# Tuning a minibinder against the S1 motif domain of bS1

The starting design is a helical minibinder of 87 residues that rests its first and third helices against the target, an S1 motif domain of small ribosomal subunit protein bS1 from Streptococcus pneumoniae.

Target sequence: EEVVTVKGTRAVKGGLSVEFEGVRGFIPASMLDTRFVRNAERFVGQEFDTKIKEVNAKENRFILSRR

Starting design: PSDREVFLRIVDVPFDMDDTLEIIERAPGGARRPLEQIARDLGRLFRDAEAIGASRETTQFLDGAKDDYLDLLREWRRQLRAGKAAQ

This is the structural model for those sequences.
């Protein structure tokens, strides 16, 4: 389980799109803590620590968890 | 397909919507085809989720993705209107 610093790029109802070193990731809403869900828009443009849950190297995708 | 497989396929939708938003912002006339593809993908995901009796987490994620897609359509229409007014 690896912790990385990501930048939030877009808040949507399904979760939060993020970027890590030019690679895009997504944090489903179910994997955000309650504060993130209520105020996910505040994290757009901000850097924060998160855990890598799933890596699809073939598609250059990460599924991440703030929990 | 399993519930996890459906859940992971839903993740493609936010990525495709991000790609499509870039098109909408740059040249909104080009976004019709990718928007139509996302709608087809969502339709298949809803059918698959129903067929397997998908979990509450998966159905809630899918419902959120659909709502986000509807918001994207609204933004597309706004950009088309704005681009037309600027010409």
């Amino acid at each position: 389980e690896e912790v990385v610093t990501v930048k939030g790029t877009r808040a949507v109802k399904g979760g939060l799109s993020v970027e890590f070193e030019g690679v895009r990731g997504f944090i489903p809403a179910s994997m955000l803590d309650t504060r993130f869900v209520r105020n996910a828009e505040r994290f757009v443009g901000q850097e924060f620590d998160t855990k890598i849950k799933e890596v699809n190297a073939k598609e250059n995708r990460f599924i991440l968890s703030r929990r | 397909p399993s519930d996890r497989e459906v859940f992971l396929r839903i993740v493609d939708v936010p990525f495709d919507m991000d790609d499509t938003l870039e098109i909408i912002e740059r040249a909104p006339g080009g976004a019709r085809r990718p928007l139509e593809q996302i709608a087809r993908d969502l339709g298949r995901l809803f059918r698959d989720a129903e067929a397997i009796g998908a979990s509450r987490e998966t159905t809630q994620f899918l419902d959120g993705a659909k709502d986000d897609y509807l918001d994207l359509l609204r933004e597309w229409r706004r950009q088309l209107r704005a681009g037309k007014a600027a010409q």

Helix 1 lies across the target's strands, setting nonpolar side chains against target F26, P28 and I63 and acidic ones against target R10, R24 and R61. Helix 3 reaches target S30 and the loop carrying target K13 and G14. All structures here are computed, and each mutation's effect is inferred from them rather than measured. Every variant is compared with the working design, the best sequence up to that point.

## 1. F7I and L8F

What happens when neighbors in helix 1 trade aromatic and aliphatic character, through F7I and L8F?

Prediction: The pair is computed to be strongly unfavorable. Binder F7 originally lies against target P28 and M31, and binder L8 against target I63, but the variant has no reliable placement. Both positions stay hydrophobic, which suggests that shape matters at one or both.

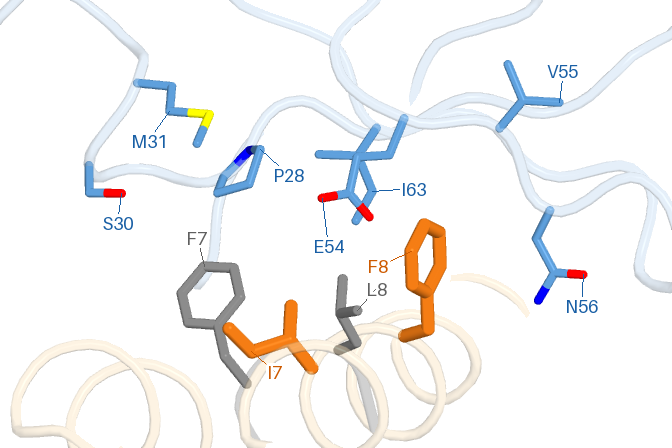
Binder F7I and L8F near target P28, M31 and I63, with old side chains in gray, new ones in orange and target residues in blue. The close-ups each come from a single predicted structure, whose polar contacts are dashed; some don't hold up in repeat predictions, and the text doesn't count them.

## 2. D18G

How does helix 1 respond when D18G removes an acidic side chain?

Prediction: The mutation is predicted to impair binding and is dropped. Binder D18 forms a salt bridge with target R10 and a hydrogen bond with target S17. Glycine can supply neither and may also loosen the helix, and the binder's position becomes uncertain.

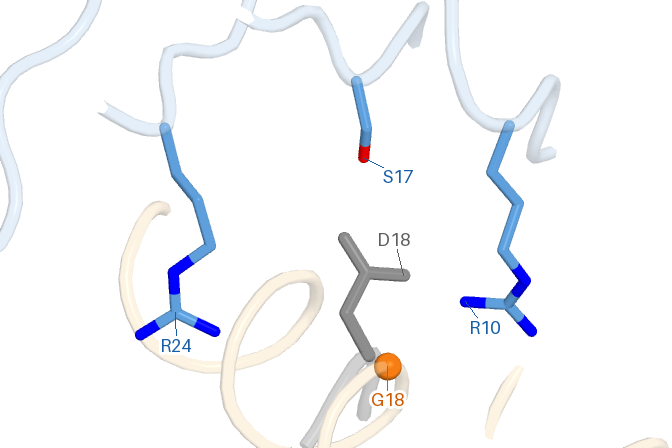
Binder D18G beside target R10, S17 and R24.

## 3. F61W and D67N

In helix 3, what comes of enlarging a ring with F61W and removing a charge with D67N?

Prediction: The predicted effect is large and negative. Binder F61 fits against target G14, F26 and P28, while binder D67 only grazes target K13. The variant finds no convincing fit. Tryptophan may be too bulky here, though the two mutations cannot be judged separately.

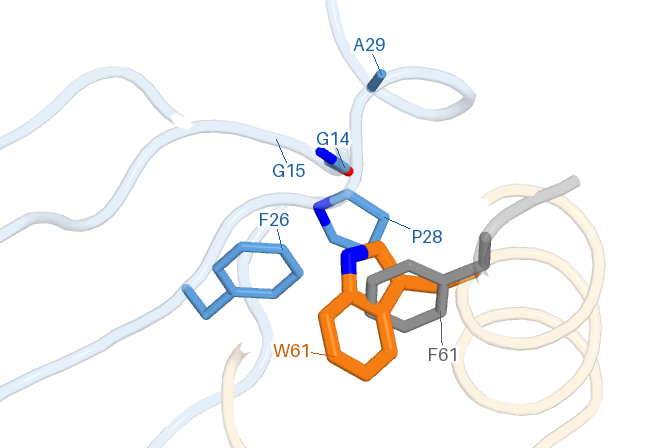
Binder F61W beside target G14, F26 and P28.

## 4. R4M and D12S

What if helix 1 exchanges two charged residues for neutral ones, with R4M and D12S?

Prediction: Together they are predicted to destabilize the complex severely. Binder R4 pairs with target E54 and binder D12 with target R61. Neither replacement can form a salt bridge, which may explain why no clear binding mode emerges, but each one's share is unknown.

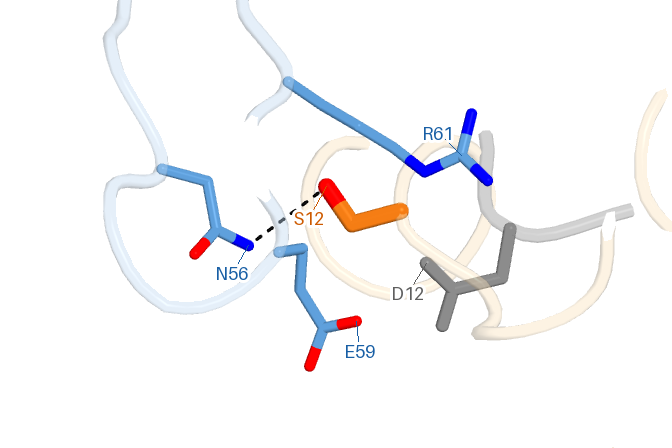
Binder D12S near target N56, E59 and R61.

## 5. D19I and L21Q

Farther along helix 1, D19I makes one position nonpolar and L21Q makes another polar. What follows?

Prediction: The combination is computed to be highly unfavorable, leaving the docking unresolved. Binder D19 forms a salt bridge with target R24, whereas binder L21 just brushes target R10. Losing the charge pair is a plausible cause, although L21Q may contribute.

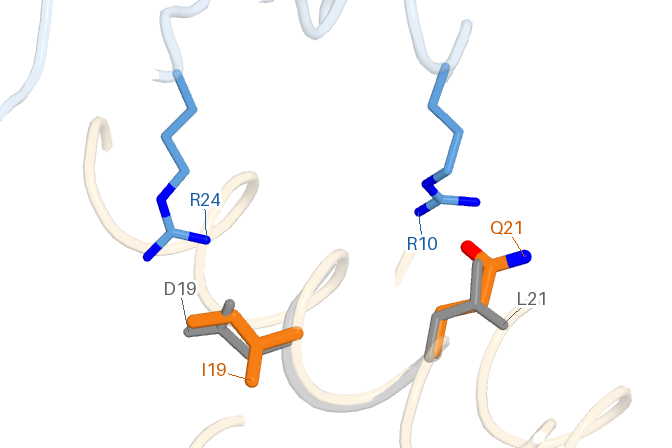
Binder D19I and L21Q near target R10 and R24, with the variant overlaid on the earlier design's pose.

## 6. V11A

What does trimming a helix 1 side chain with V11A do?

Prediction: It is predicted to impair binding greatly, so valine stays. Binder V11 rests on target I63, and the variant cannot be placed with confidence. With the rest of the interface as it stands, the binder seems to depend on that nonpolar contact.

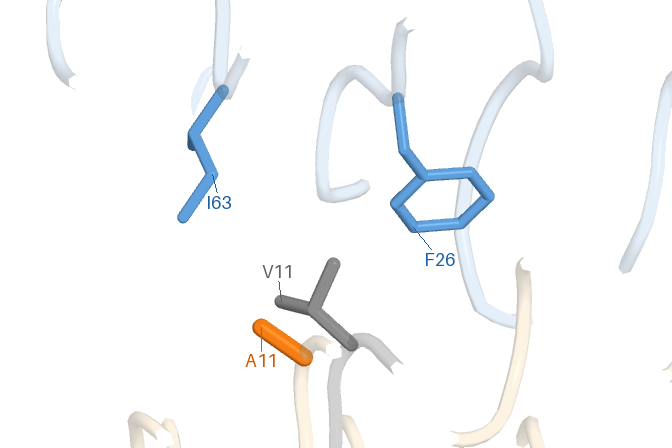
Binder V11A, superimposed on the earlier design's pose, near target F26 and I63.

## 7. D12N and T59S

How do two conservative mutations fare, D12N in helix 1 and T59S in helix 3?

Prediction: The predicted effect is positive, and both enter the working design. Binder D12 lies against target R61 in a salt bridge, which N12 replaces with a hydrogen bond. Binder position 59 has no lasting target contact before or after. A neutral amide appears to be an acceptable partner for this arginine, but the contacts do not explain the gain or assign it to either mutation.

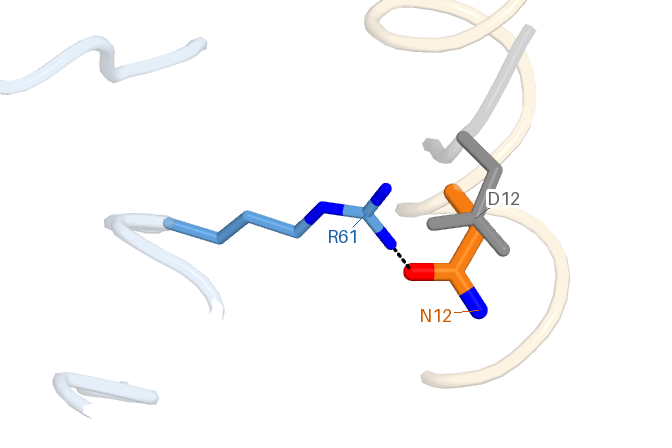
Binder D12N beside target R61.

## 8. R4N and V11F

What results from shortening one helix 1 side chain with R4N and enlarging another with V11F?

Prediction: This variant is predicted to destabilize the complex markedly, and its position is poorly defined. Asparagine cannot reproduce the salt bridge from binder R4 to target E54, and phenylalanine may crowd the space binder V11 occupies near target I63. Either could be responsible.

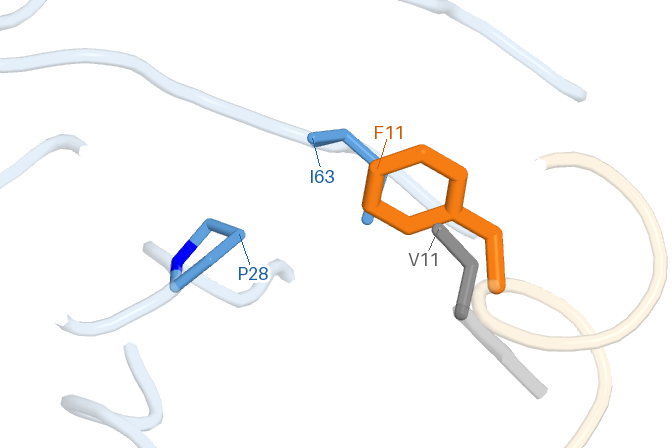
Binder V11F near target P28 and I63, laid over the earlier design's pose.

## 9. D68F

What happens when D68F puts an aromatic ring in place of an acid in helix 3?

Prediction: The swap is computed to be very unfavorable. Binder D68 nestles against target V12 and K13 and hydrogen bonds to the backbone of target K13 and G14. A carboxylate suits exposed backbone NH groups, whereas a phenyl ring cannot make those bonds, which probably explains why the variant has no dependable pose.

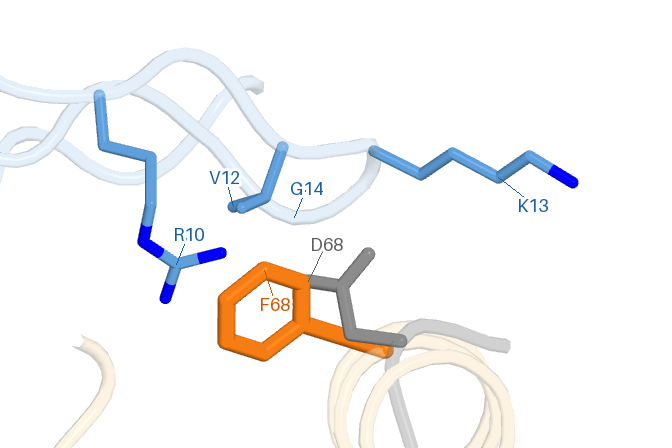
Binder D68F, overlaid on the earlier design's pose, beside target V12, K13 and G14.

## 10. P14Y

And if P14Y replaces the proline within helix 1 with tyrosine?

Prediction: The mutation is predicted to improve binding and is carried forward. Binder P14 touches only target F26. Y14 keeps that contact, extends over target V12 and G14, and hydrogen bonds to the backbone of that glycine. A broad ring with a polar tip seems well matched to this spot, and removing proline may also help the helix.

Elsewhere, binder V11, E57 and F61 pick up contacts with target F26, S30 and G14, respectively, while binder N12 and D16 lose their polar links to target R61.

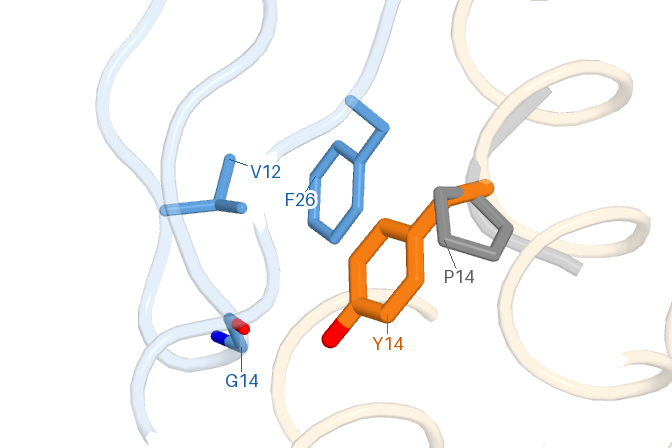
Binder P14Y beside target V12, G14 and F26.

## 11. G30R

What is the effect of adding a positive charge to helix 2 with G30R?

Prediction: The predicted effect is neutral, and the working design keeps glycine. Neither residue makes a persistent contact with the target, so the interface presumably has little to gain or lose here.

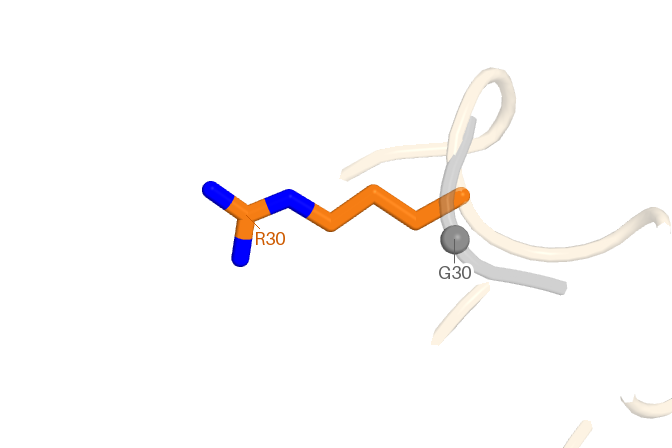
Binder G30R, with no target residue close enough to be drawn.

## 12. D18Y and D68E

How does replacing two aspartates turn out, with D18Y in helix 1 and D68E in helix 3?

Prediction: The pair is predicted to impair binding sharply, and no trustworthy arrangement remains. In the working design, binder D18 hydrogen bonds to target S17, and binder D68 to the backbone of target K13 and G14. Tyrosine may be too large for the first site, or glutamate too long for the second despite keeping the charge.

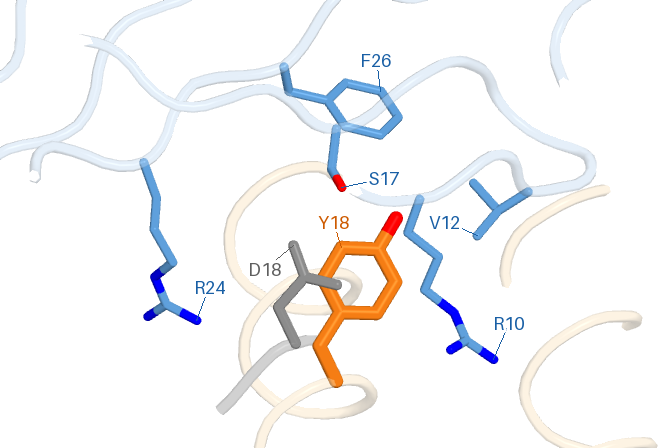
Binder D18Y near target R10, S17 and R24.

## 13. V11A and G64D

What happens when V11A in helix 1 is combined with G64D in helix 3?

Prediction: The combination is predicted to stabilize the complex, and both mutations join the working design. Binder V11 touches target F26 at this stage, whereas A11 sits against target I63. Binder G64 scarcely reaches target K13, but D64 lies against target K13 and G14. Binder N12 and D16 also recover their links to target R61.

V11A alone is computed to be strongly unfavorable in variant 6, so context seems to matter. Added contacts from binder Y14 or D64 may make alanine affordable, but neither new mutation can take the credit alone.

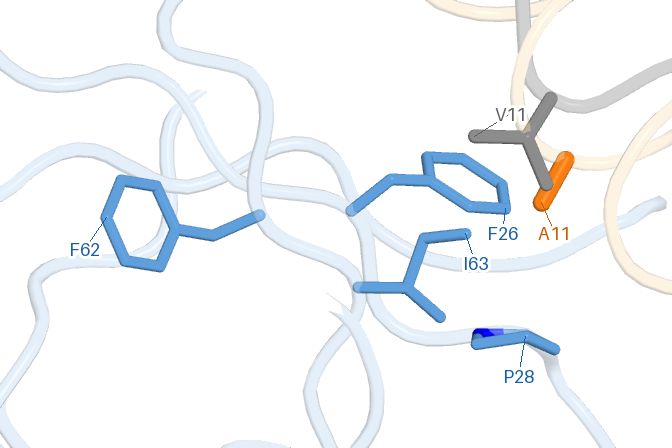
Binder V11A near target F26, P28 and I63.

## 14. D64L

What if D64L turns that new helix 3 aspartate into leucine?

Prediction: Predicted binding is essentially unchanged, and aspartate is retained. Both side chains rest on target K13 and G14, suggesting that this position does not require a charge. Target K13 also changes salt bridge partner, from binder D67 to binder D71.

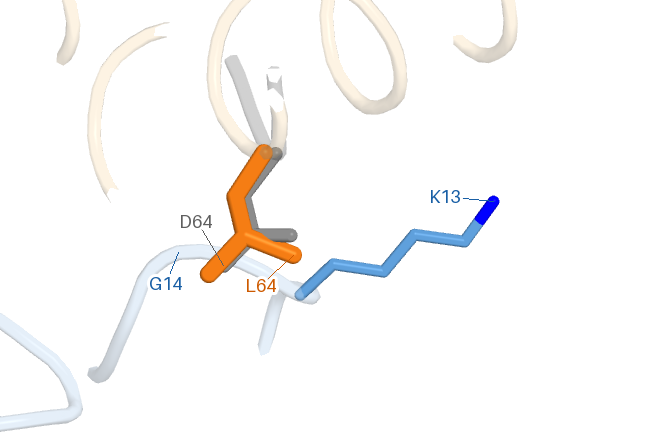
Binder D64L beside target K13 and G14.

## 15. N12T

How does N12T, an exchange between small polar residues in helix 1, affect the complex?

Prediction: It is computed to be unfavorable. Binder N12 hydrogen bonds to target R61, which T12 hardly reaches, perhaps because its polar group sits closer to the backbone. Binder D19 also loses its salt bridge to that arginine, and a new one from binder E22 to target R24 apparently does not compensate.

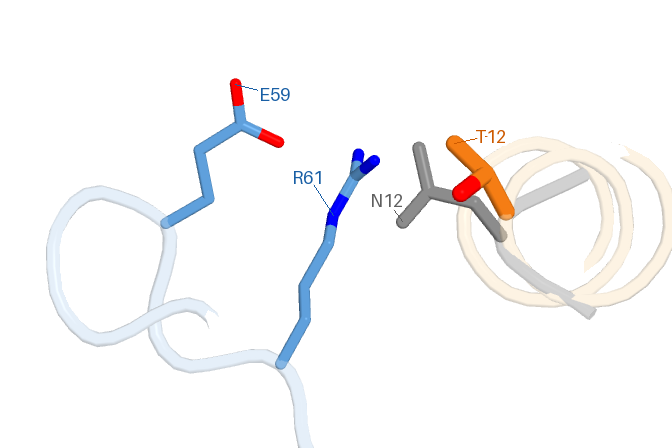
Binder N12T near target E59 and R61.

## 16. F15W

What does a larger aromatic in helix 1, F15W, bring?

Prediction: The predicted effect is negative, so phenylalanine remains. Binder F15 sits among target R24, G25, F26 and R61, with a backbone hydrogen bond to R24. W15 keeps all this and also reaches target F62 and I63. Meanwhile, binder D18 gains a salt bridge to target R24 and binder D19 loses one to target R61. The extra bulk may disturb neighboring pairings even as it adds contact.

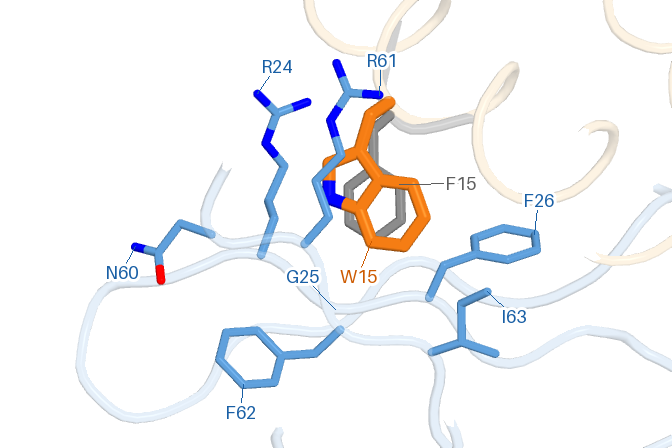
Binder F15W among target R24, F26, R61, F62 and I63.

## 17. F7N and N12E

What follows from making helix 1 more polar with F7N and N12E?

Prediction: The variant is predicted to destabilize the complex. Binder F7 covers target P28 and M31, whereas N7 merely skims target I63. At binder position 12, the hydrogen bond shifts from target R61 to target N56. Binder R4 gains packing against target E54, but binder F61 leaves target G14. Uncovering the nonpolar patch and redirecting the hydrogen bond are both plausible costs.

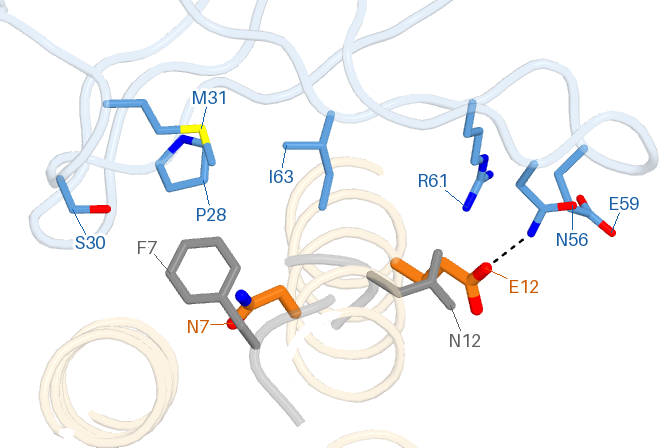
Binder F7N and N12E near target P28, M31, N56 and R61.

## 18. F7Y and F15L

What happens when two helix 1 phenylalanines change together, through F7Y and F15L?

Prediction: They are predicted to impair binding, and neither is kept. Binder Y7 preserves the contacts with target P28 and M31 and adds a hydrogen bond to target S30. Binder L15 keeps the neighbors of F15 and adds target I63, but lacks the backbone hydrogen bond to target R24. The links from binder R4 to target E54 and binder N12 to target R61 also vanish. These losses may outweigh the gains, though neither mutation is isolated.

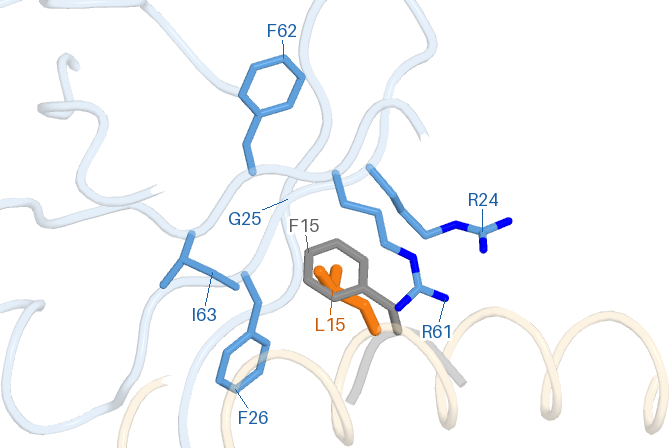
Binder F15L among target R24, G25, F26, R61 and I63.

## The resulting design and what the target wants

The best design overall is variant 13, carrying V11A, D12N, P14Y, T59S and G64D. It is computed to be far more favorable than the start, and its interface is predicted with confidence.

Final design: PSDREVFLRIANVYFDMDDTLEIIERAPGGARRPLEQIARDLGRLFRDAEAIGASRETSQFLDDAKDDYLDLLREWRRQLRAGKAAQ

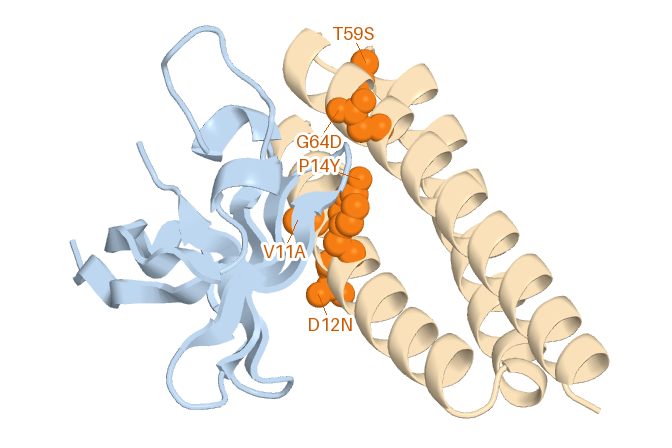
The whole final complex, with the target in pale blue, the binder in pale orange and side chains that differ from the start as orange spheres.

The predictions favor an aromatic center around target F26 and P28: phenylalanine at binder positions 7, 15 and 61, and tyrosine at 14, where it can also bond to the target's loop backbone. Beside these, binder position 11 suits a small nonpolar residue, with alanine favored only in a design that also has Y14 and a side chain at 64, either aspartate or leucine.

Around that center, they favor polar groups of the right reach. Binder R4 meets target E54, binder N12 meets target R61, and binder D16, D18 and D19 engage the target's arginines. Binder D68 holds the backbone of target K13 and G14.

The predictions argue against removing the aspartates at binder positions 18 and 68, putting threonine at 12, or enlarging F15 to tryptophan. Replacing binder R4, F7, L8, D19 or F61 also looks risky, though that evidence comes only from paired mutations.